The target is protease synthase and sporulation negative regulatory protein pai 1, from Companilactobacillus.

Target sequence: MVGVVMEDMKIHRCTIEDLKSLQEISRQTFAETFGPYNTDEHIKEYLERSYNDEVLGSELRESNSEFYFLMFDGKPVAYLKLNFGMNTLGYDAEEGNMELQRIYVLKEYYRHGFGKILFDKAVQEARDKKRTSICLGVWEHNDRALSFYTSMGFKKVSSHIFHMGDKPQTDYVLNMELN

Starting minibinder sequence: MSRYTPEELIRRVDELQKRYGRRIRSMEELEEAIEEAEELAAIIREHLAELERRGDEEGARRVLEKFEKLVRLYSNMLERYALYYFFYKELEAQ

All structures and binding effects described here were predicted by computation; none were measured.

## Design 1: positions 86 and 91

Swapping the binder's Phe86 to Ile and Leu91 to Met was predicted to be very harmful. In the parent, the best design so far, both sat on helix 3: Phe86 against the target's Phe30, Phe34 and His42, and Leu91 against its Trp139 and His141. The variant had no reliable bound position. Branched Ile may have fitted the aromatic cluster poorly, although neither swap was tested alone.

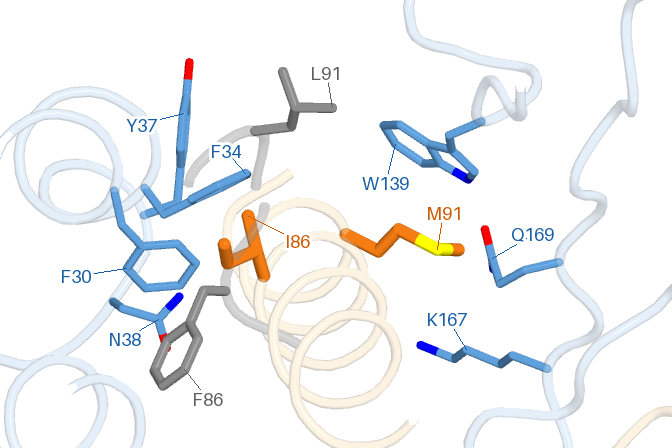
Phe86 to Ile and Leu91 to Met near target Phe30, Phe34 and Trp139, with old side chains gray, new ones orange and target residues blue. Throughout, dashed lines are the polar contacts of just the one model drawn; the description keeps to bonds found in a majority of the models.

## Design 2: positions 67 and 94

Phe67 to Leu with Gln94 to Phe was predicted to be harmless but brought no gain, so the parent stayed. On helix 3, Leu67 only grazed the target's Glu54, which Phe67 had rested against. The terminal residue 94 made no lasting contact in either form. Neither position appeared to contribute much.

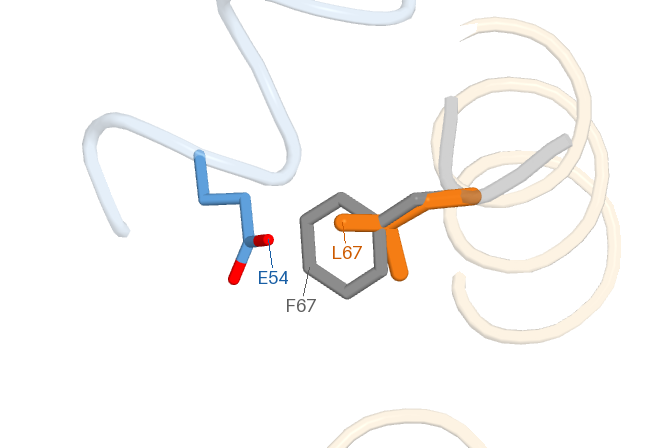
Phe67 to Leu beside target Glu54.

## Design 3: positions 83 and 85

A very harmful effect was predicted for Leu83 to Met with Tyr85 to Leu, both on helix 3. Leu83 had lacked a stable partner and Tyr85 had only brushed the target's His42, yet the variant could not be placed reliably. Such sparse contacts did not explain the loss.

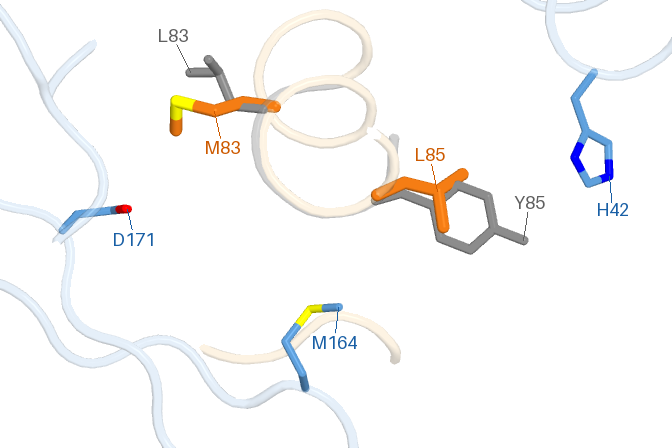
Tyr85 to Leu and Leu83 to Met near target His42, Met164 and Asp171.

## Design 4: positions 34 and 45

On helix 2, Ile34 to Ala with Arg45 to Gln was predicted to be very harmful. Ile34 had skimmed the target's Arg49, while Arg45 had formed a salt bridge with its Glu54. No convincing complex emerged. Neutral Gln could not supply that charge pair, and small Ala may have weakened the binder's own packing.

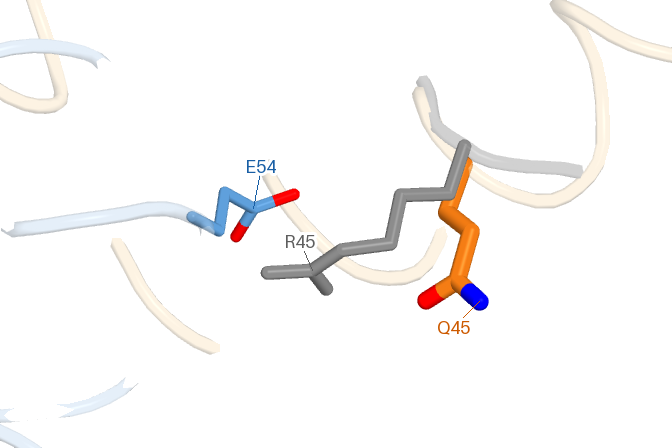
Arg45 to Gln beside target Glu54, with the variant laid onto the parent's pose.

## Design 5: positions 38 and 85

Glu38 to Tyr, paired with Tyr85 to Leu, was predicted to be severely harmful and left the binding mode uncertain. The first swap removed the charge with which helix 2 had bridged to the target's Arg49. However, Leu85 had also appeared in design 3, so the lost salt bridge was only one possible cause.

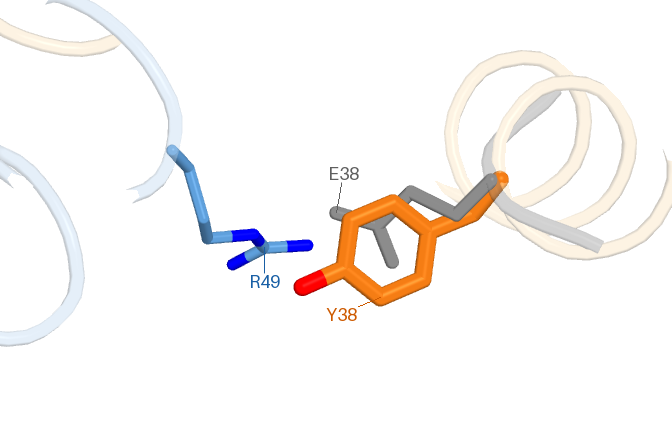
Glu38 to Tyr beside target Arg49, with the variant laid onto the parent's pose.

## Design 6: positions 68 and 74

The prediction for Glu68 to Gln with Tyr74 to Gly was strongly harmful. Glu68 had made a salt bridge to the target's Arg61 and a backbone hydrogen bond to its Ser58, while Tyr74 had lightly touched its Arg49. The variant found no dependable placement. Gln removed a charge, and flexible Gly may have destabilized helix 3.

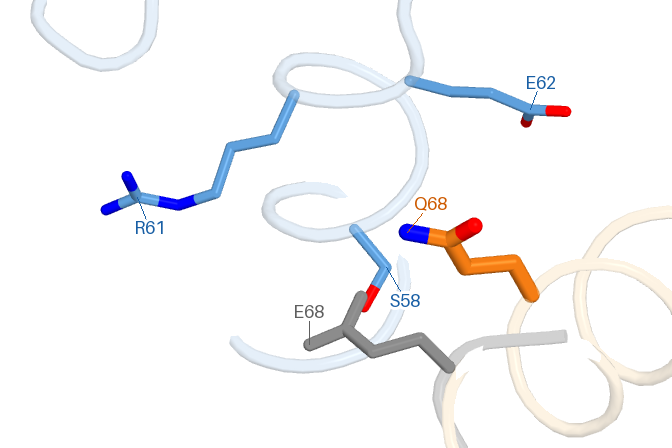
Glu68 to Gln near target Ser58, Arg61 and Glu62.

## Design 7: positions 25 and 87

Arg25 to Glu with Phe87 to Gln was predicted to be helpful, and this design became the parent. Loop residue 25 kept its backbone-to-backbone hydrogen bond with the target's His163, which needs no particular side chain. On helix 3, Gln87 still lay against target Phe34 and Trp139 but no longer against Asn142.

Elsewhere, the binder's Arg80 gained a hydrogen bond to the backbone of target Thr88 and its Tyr88 reached target Gln169, while its Asn76 lost a bond to target Gln101. The benefit may have come from this resettling rather than from either new side chain directly.

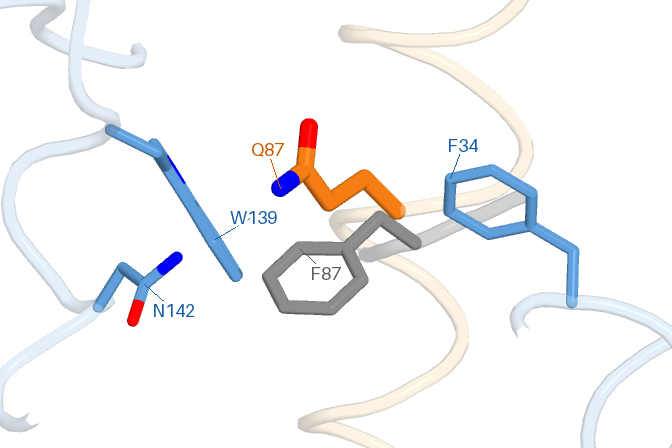
Phe87 to Gln among target Phe34, Trp139 and Asn142.

## Design 8: positions 76 and 85

Asn76 to Lys with Tyr85 to Asp, both on helix 3, was predicted to be very harmful. In the new parent, Asn76 lay against the target's Thr88, and Tyr85 both leaned on and hydrogen-bonded to its His42. The variant had no trustworthy docking arrangement. Short Asp, like Leu, lacked the ring and distant hydroxyl of Tyr, which may have mattered, though position 85 never changed alone.

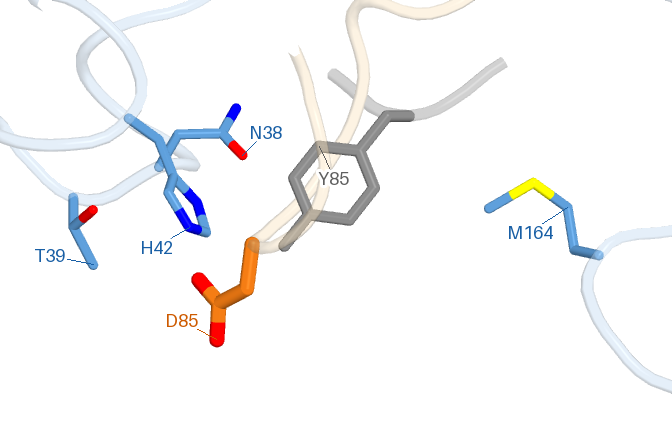
Tyr85 to Asp near target Asn38 and His42, with the variant laid onto the parent's pose.

## Design 9: positions 84 and 89

Tyr84 to Val with Lys89 to Tyr was predicted to be harmful, and the binder docked differently. Tyr84 had covered the target's Phe162 and Asp171 and hydrogen-bonded to the latter; Val84 met its Trp139 instead. Residue 89 went from grazing target Tyr37 and Asn38 to grazing Arg144. Val was perhaps too small to hold this part of helix 3 in place.

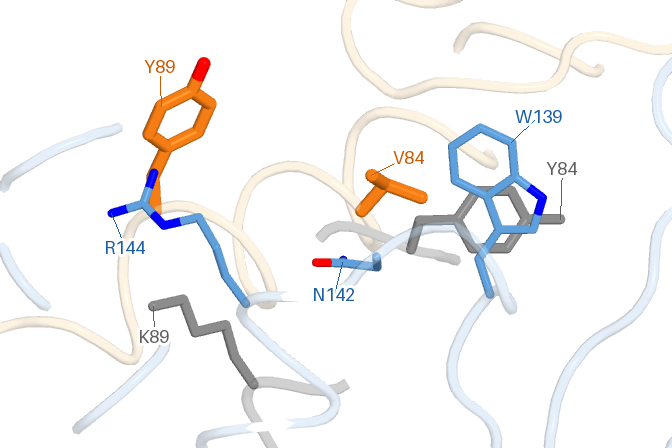
Tyr84 to Val and Lys89 to Tyr near target Trp139, Asn142 and Arg144, with the parent laid onto the new pose.

## Design 10: positions 83 and 91

A helpful effect was predicted for Leu83 to Tyr with Leu91 to Trp, and both were carried forward. Where Leu83 had made no steady contact, Tyr83 packed against the target's Trp139 and Asp171, hydrogen-bonding to the backbone of the former and to the latter. Trp91 kept its predecessor's partners, target Trp139 and His141.

The binder's Tyr81 and Tyr88 also gained bonds to target His42 and Lys167, respectively, while its Gln87 left target Phe34. A ring tipped with a hydroxyl suited the mixed aromatic and polar site, making Tyr83 the likelier, though unproven, source of the gain.

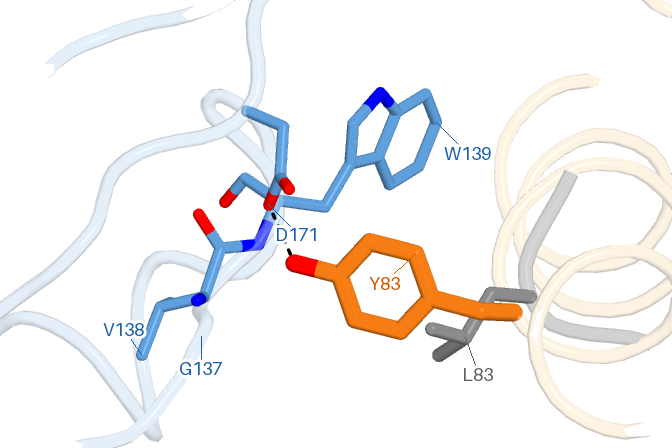
Leu83 to Tyr beside target Gly137, Val138, Trp139 and Asp171.

## Design 11: positions 84 and 86

Tyr84 to Phe with Phe86 to Tyr was predicted to be harmless, and the parent was retained. Phe84 lost the hydrogen bond to the target's Asp171 but still packed there and on Phe162, adding Gln169. Tyr86 kept the contacts with target Phe30, Phe34, Asn38, His42, Ile43 and Tyr46, and added a hydrogen bond to His42. The rings seemed to matter more than the hydroxyls, unless loss and gain cancelled.

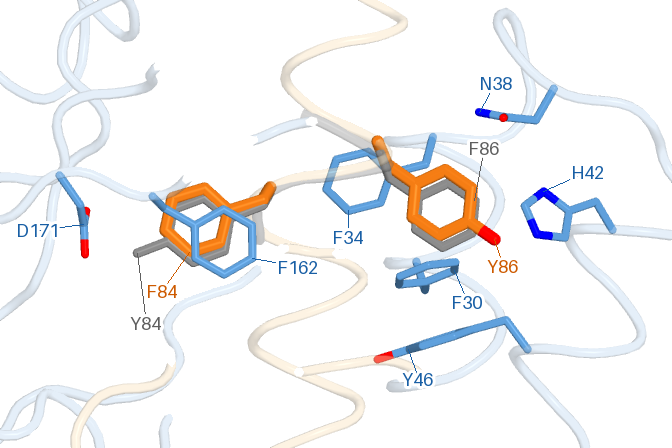
Phe86 to Tyr and Tyr84 to Phe near target Phe30, Phe34, His42, Phe162 and Asp171.

## Design 12: positions 88 and 91

Tyr88 to Glu with Trp91 to Arg came out as harmless in the prediction, leaving the parent in place. Glu88 gave up packing on the target's Trp139 but stayed against Met164, replaced a hydrogen bond to Lys167 with a salt bridge, and hydrogen-bonded to Gln169. Arg91 kept target Trp139, lost His141 and also bonded to Gln169. Polar contacts apparently compensated for the rings at this end of helix 3.

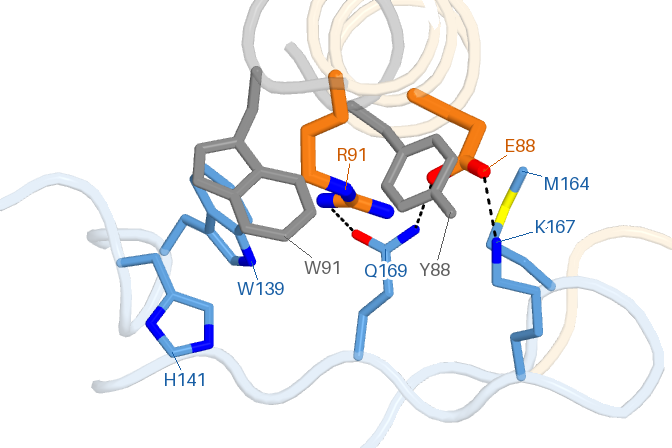
Tyr88 to Glu and Trp91 to Arg near target Trp139, His141, Met164, Lys167 and Gln169.

## Design 13: positions 45 and 82

Arg45 to Lys with Ala82 to Ser was predicted to be harmful. Lys45 preserved the salt bridge to the target's Glu54. On helix 3, Ala82 had nestled against target Phe30 and Tyr46, whereas Ser82 touched only Tyr46. A hydroxyl may have been unwelcome between those rings, although a cost from Lys could not be excluded.

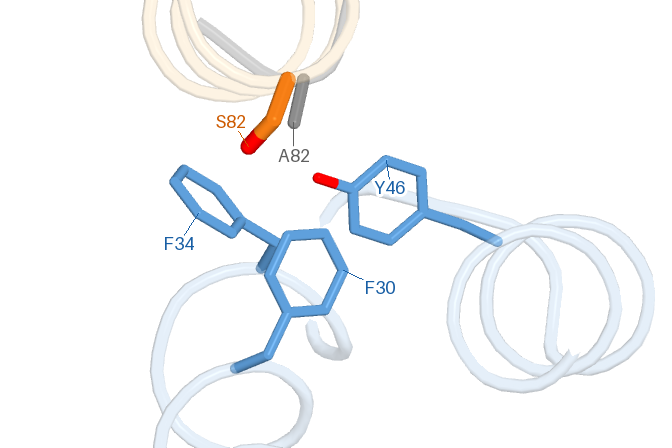
Ala82 to Ser near target Phe30, Phe34 and Tyr46.

## Design 14: positions 23 and 71

Arg23 to Tyr with Val71 to Leu was predicted to be helpful, giving a new parent. In the loop, Tyr23 gave up a hydrogen bond to the backbone of target Leu89 but packed on Phe162 as well as His160. On helix 3, Leu71 kept target Glu54 and Ser58 and lost Val55.

The binder's Asn76 regained its bond to target Gln101, while its Glu68 and Arg72 lost bonds to target Ser58. Added aromatic packing plausibly outweighed the losses, but the swaps were not separated.

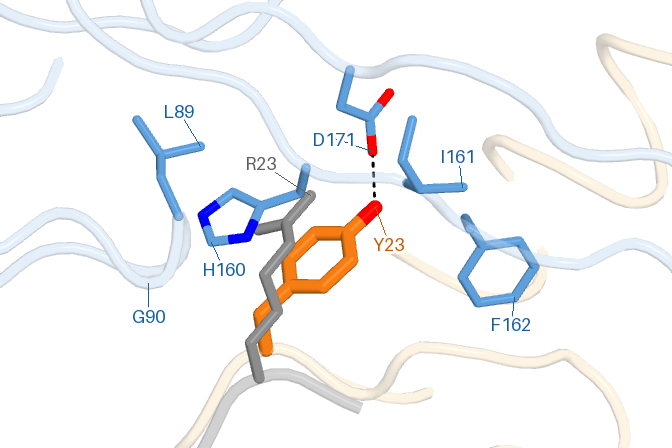
Arg23 to Tyr near target Leu89, His160 and Phe162.

## Design 15: positions 26 and 91

Ser26 to Glu with Trp91 to Glu was predicted to be harmless, and neither swap was kept. The longer Glu26 rested on the target's His163, which Ser had only brushed, while the binder's Tyr23 shifted from target Phe162 toward Leu89 and Gly90. Glu91 kept target Trp139 and lost His141, as Arg had. With either charge tolerated, position 91 appeared permissive.

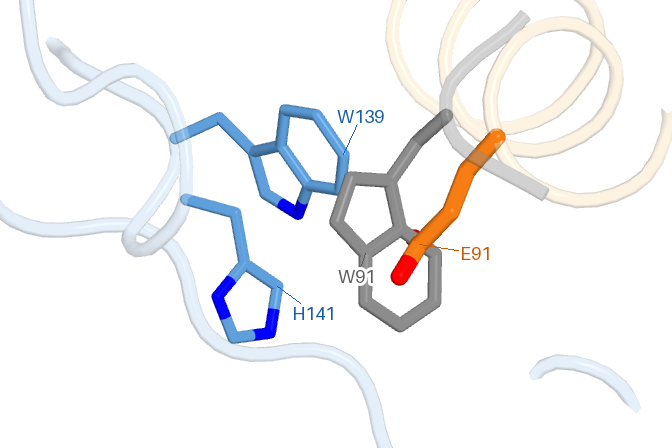
Trp91 to Glu beside target Trp139 and His141.

## Design 16: positions 71 and 86

For Leu71 to Gln with Phe86 to Gln, the predicted effect was very harmful. Gln71 traded packing on the target's Glu54 and Ser58 for a hydrogen bond to Glu54. Gln86 touched only target Thr33 and Phe34, abandoning most of the pocket that Phe had filled, and the binder's Ala82 lost target Tyr46. As with Ile in design 1, the missing ring was a likely cause, though Gln71 may have contributed.

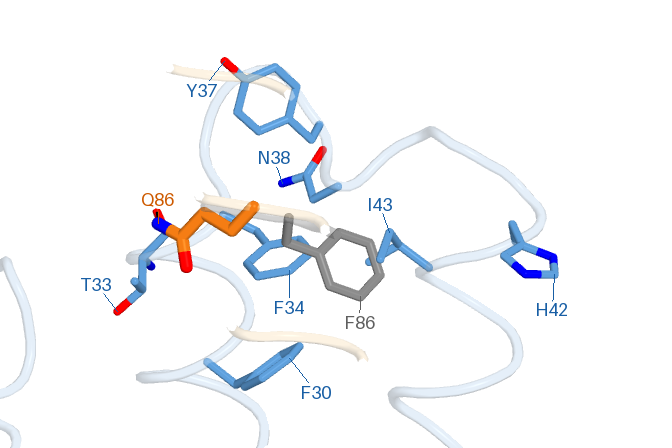
Phe86 to Gln among target Phe30, Thr33, Phe34, His42 and Ile43.

## What the target wants

Design 14 was the best overall, with a confidently modelled interface and predicted binding far better than the start. It carried Arg23 to Tyr, Arg25 to Glu, Val71 to Leu, Leu83 to Tyr, Phe87 to Gln and Leu91 to Trp.

Final sequence: MSRYTPEELIRRVDELQKRYGRYIESMEELEEAIEEAEELAAIIREHLAELERRGDEEGARRVLEKFEKLLRLYSNMLERYAYYYFQYKEWEAQ

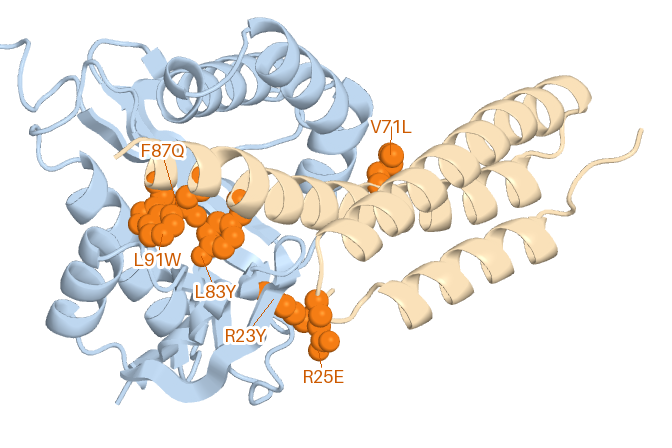
The whole final complex, with the target pale blue, the binder pale orange and side chains that differ from the start as orange spheres.

Because swaps came in pairs, each preference remained an inference. The predictions favored an interface carried by helix 3, with Phe or Tyr at binder position 86 in the pocket around target Phe30, Phe34 and His42, and small, nonpolar Ala82 beside it. They also favored Tyr83 against target Trp139 and Asp171, a ring at 84 against target Phe162, Tyr85 by target His42, and nonpolar Leu71. In the binder's loop, they favored Tyr23 on target His160 and Phe162, with backbone bonds from residues 25 and 27 to target His163.

The best design kept salt bridges from its Glu38, Arg45, Glu68, Arg72 and Glu79 to the target's Arg49, Glu54, Arg61, Glu62 and Arg102, respectively; the last two pairs were never tested. Binder positions 26, 67, 88, 91 and 94 tolerated change, and 87 accepted polar Gln. The predictions argued against removing the rings at 84, 85 or 86, neutralizing 38, 45 or 68, placing polar groups at 71 or 82, and putting Gly within helix 3.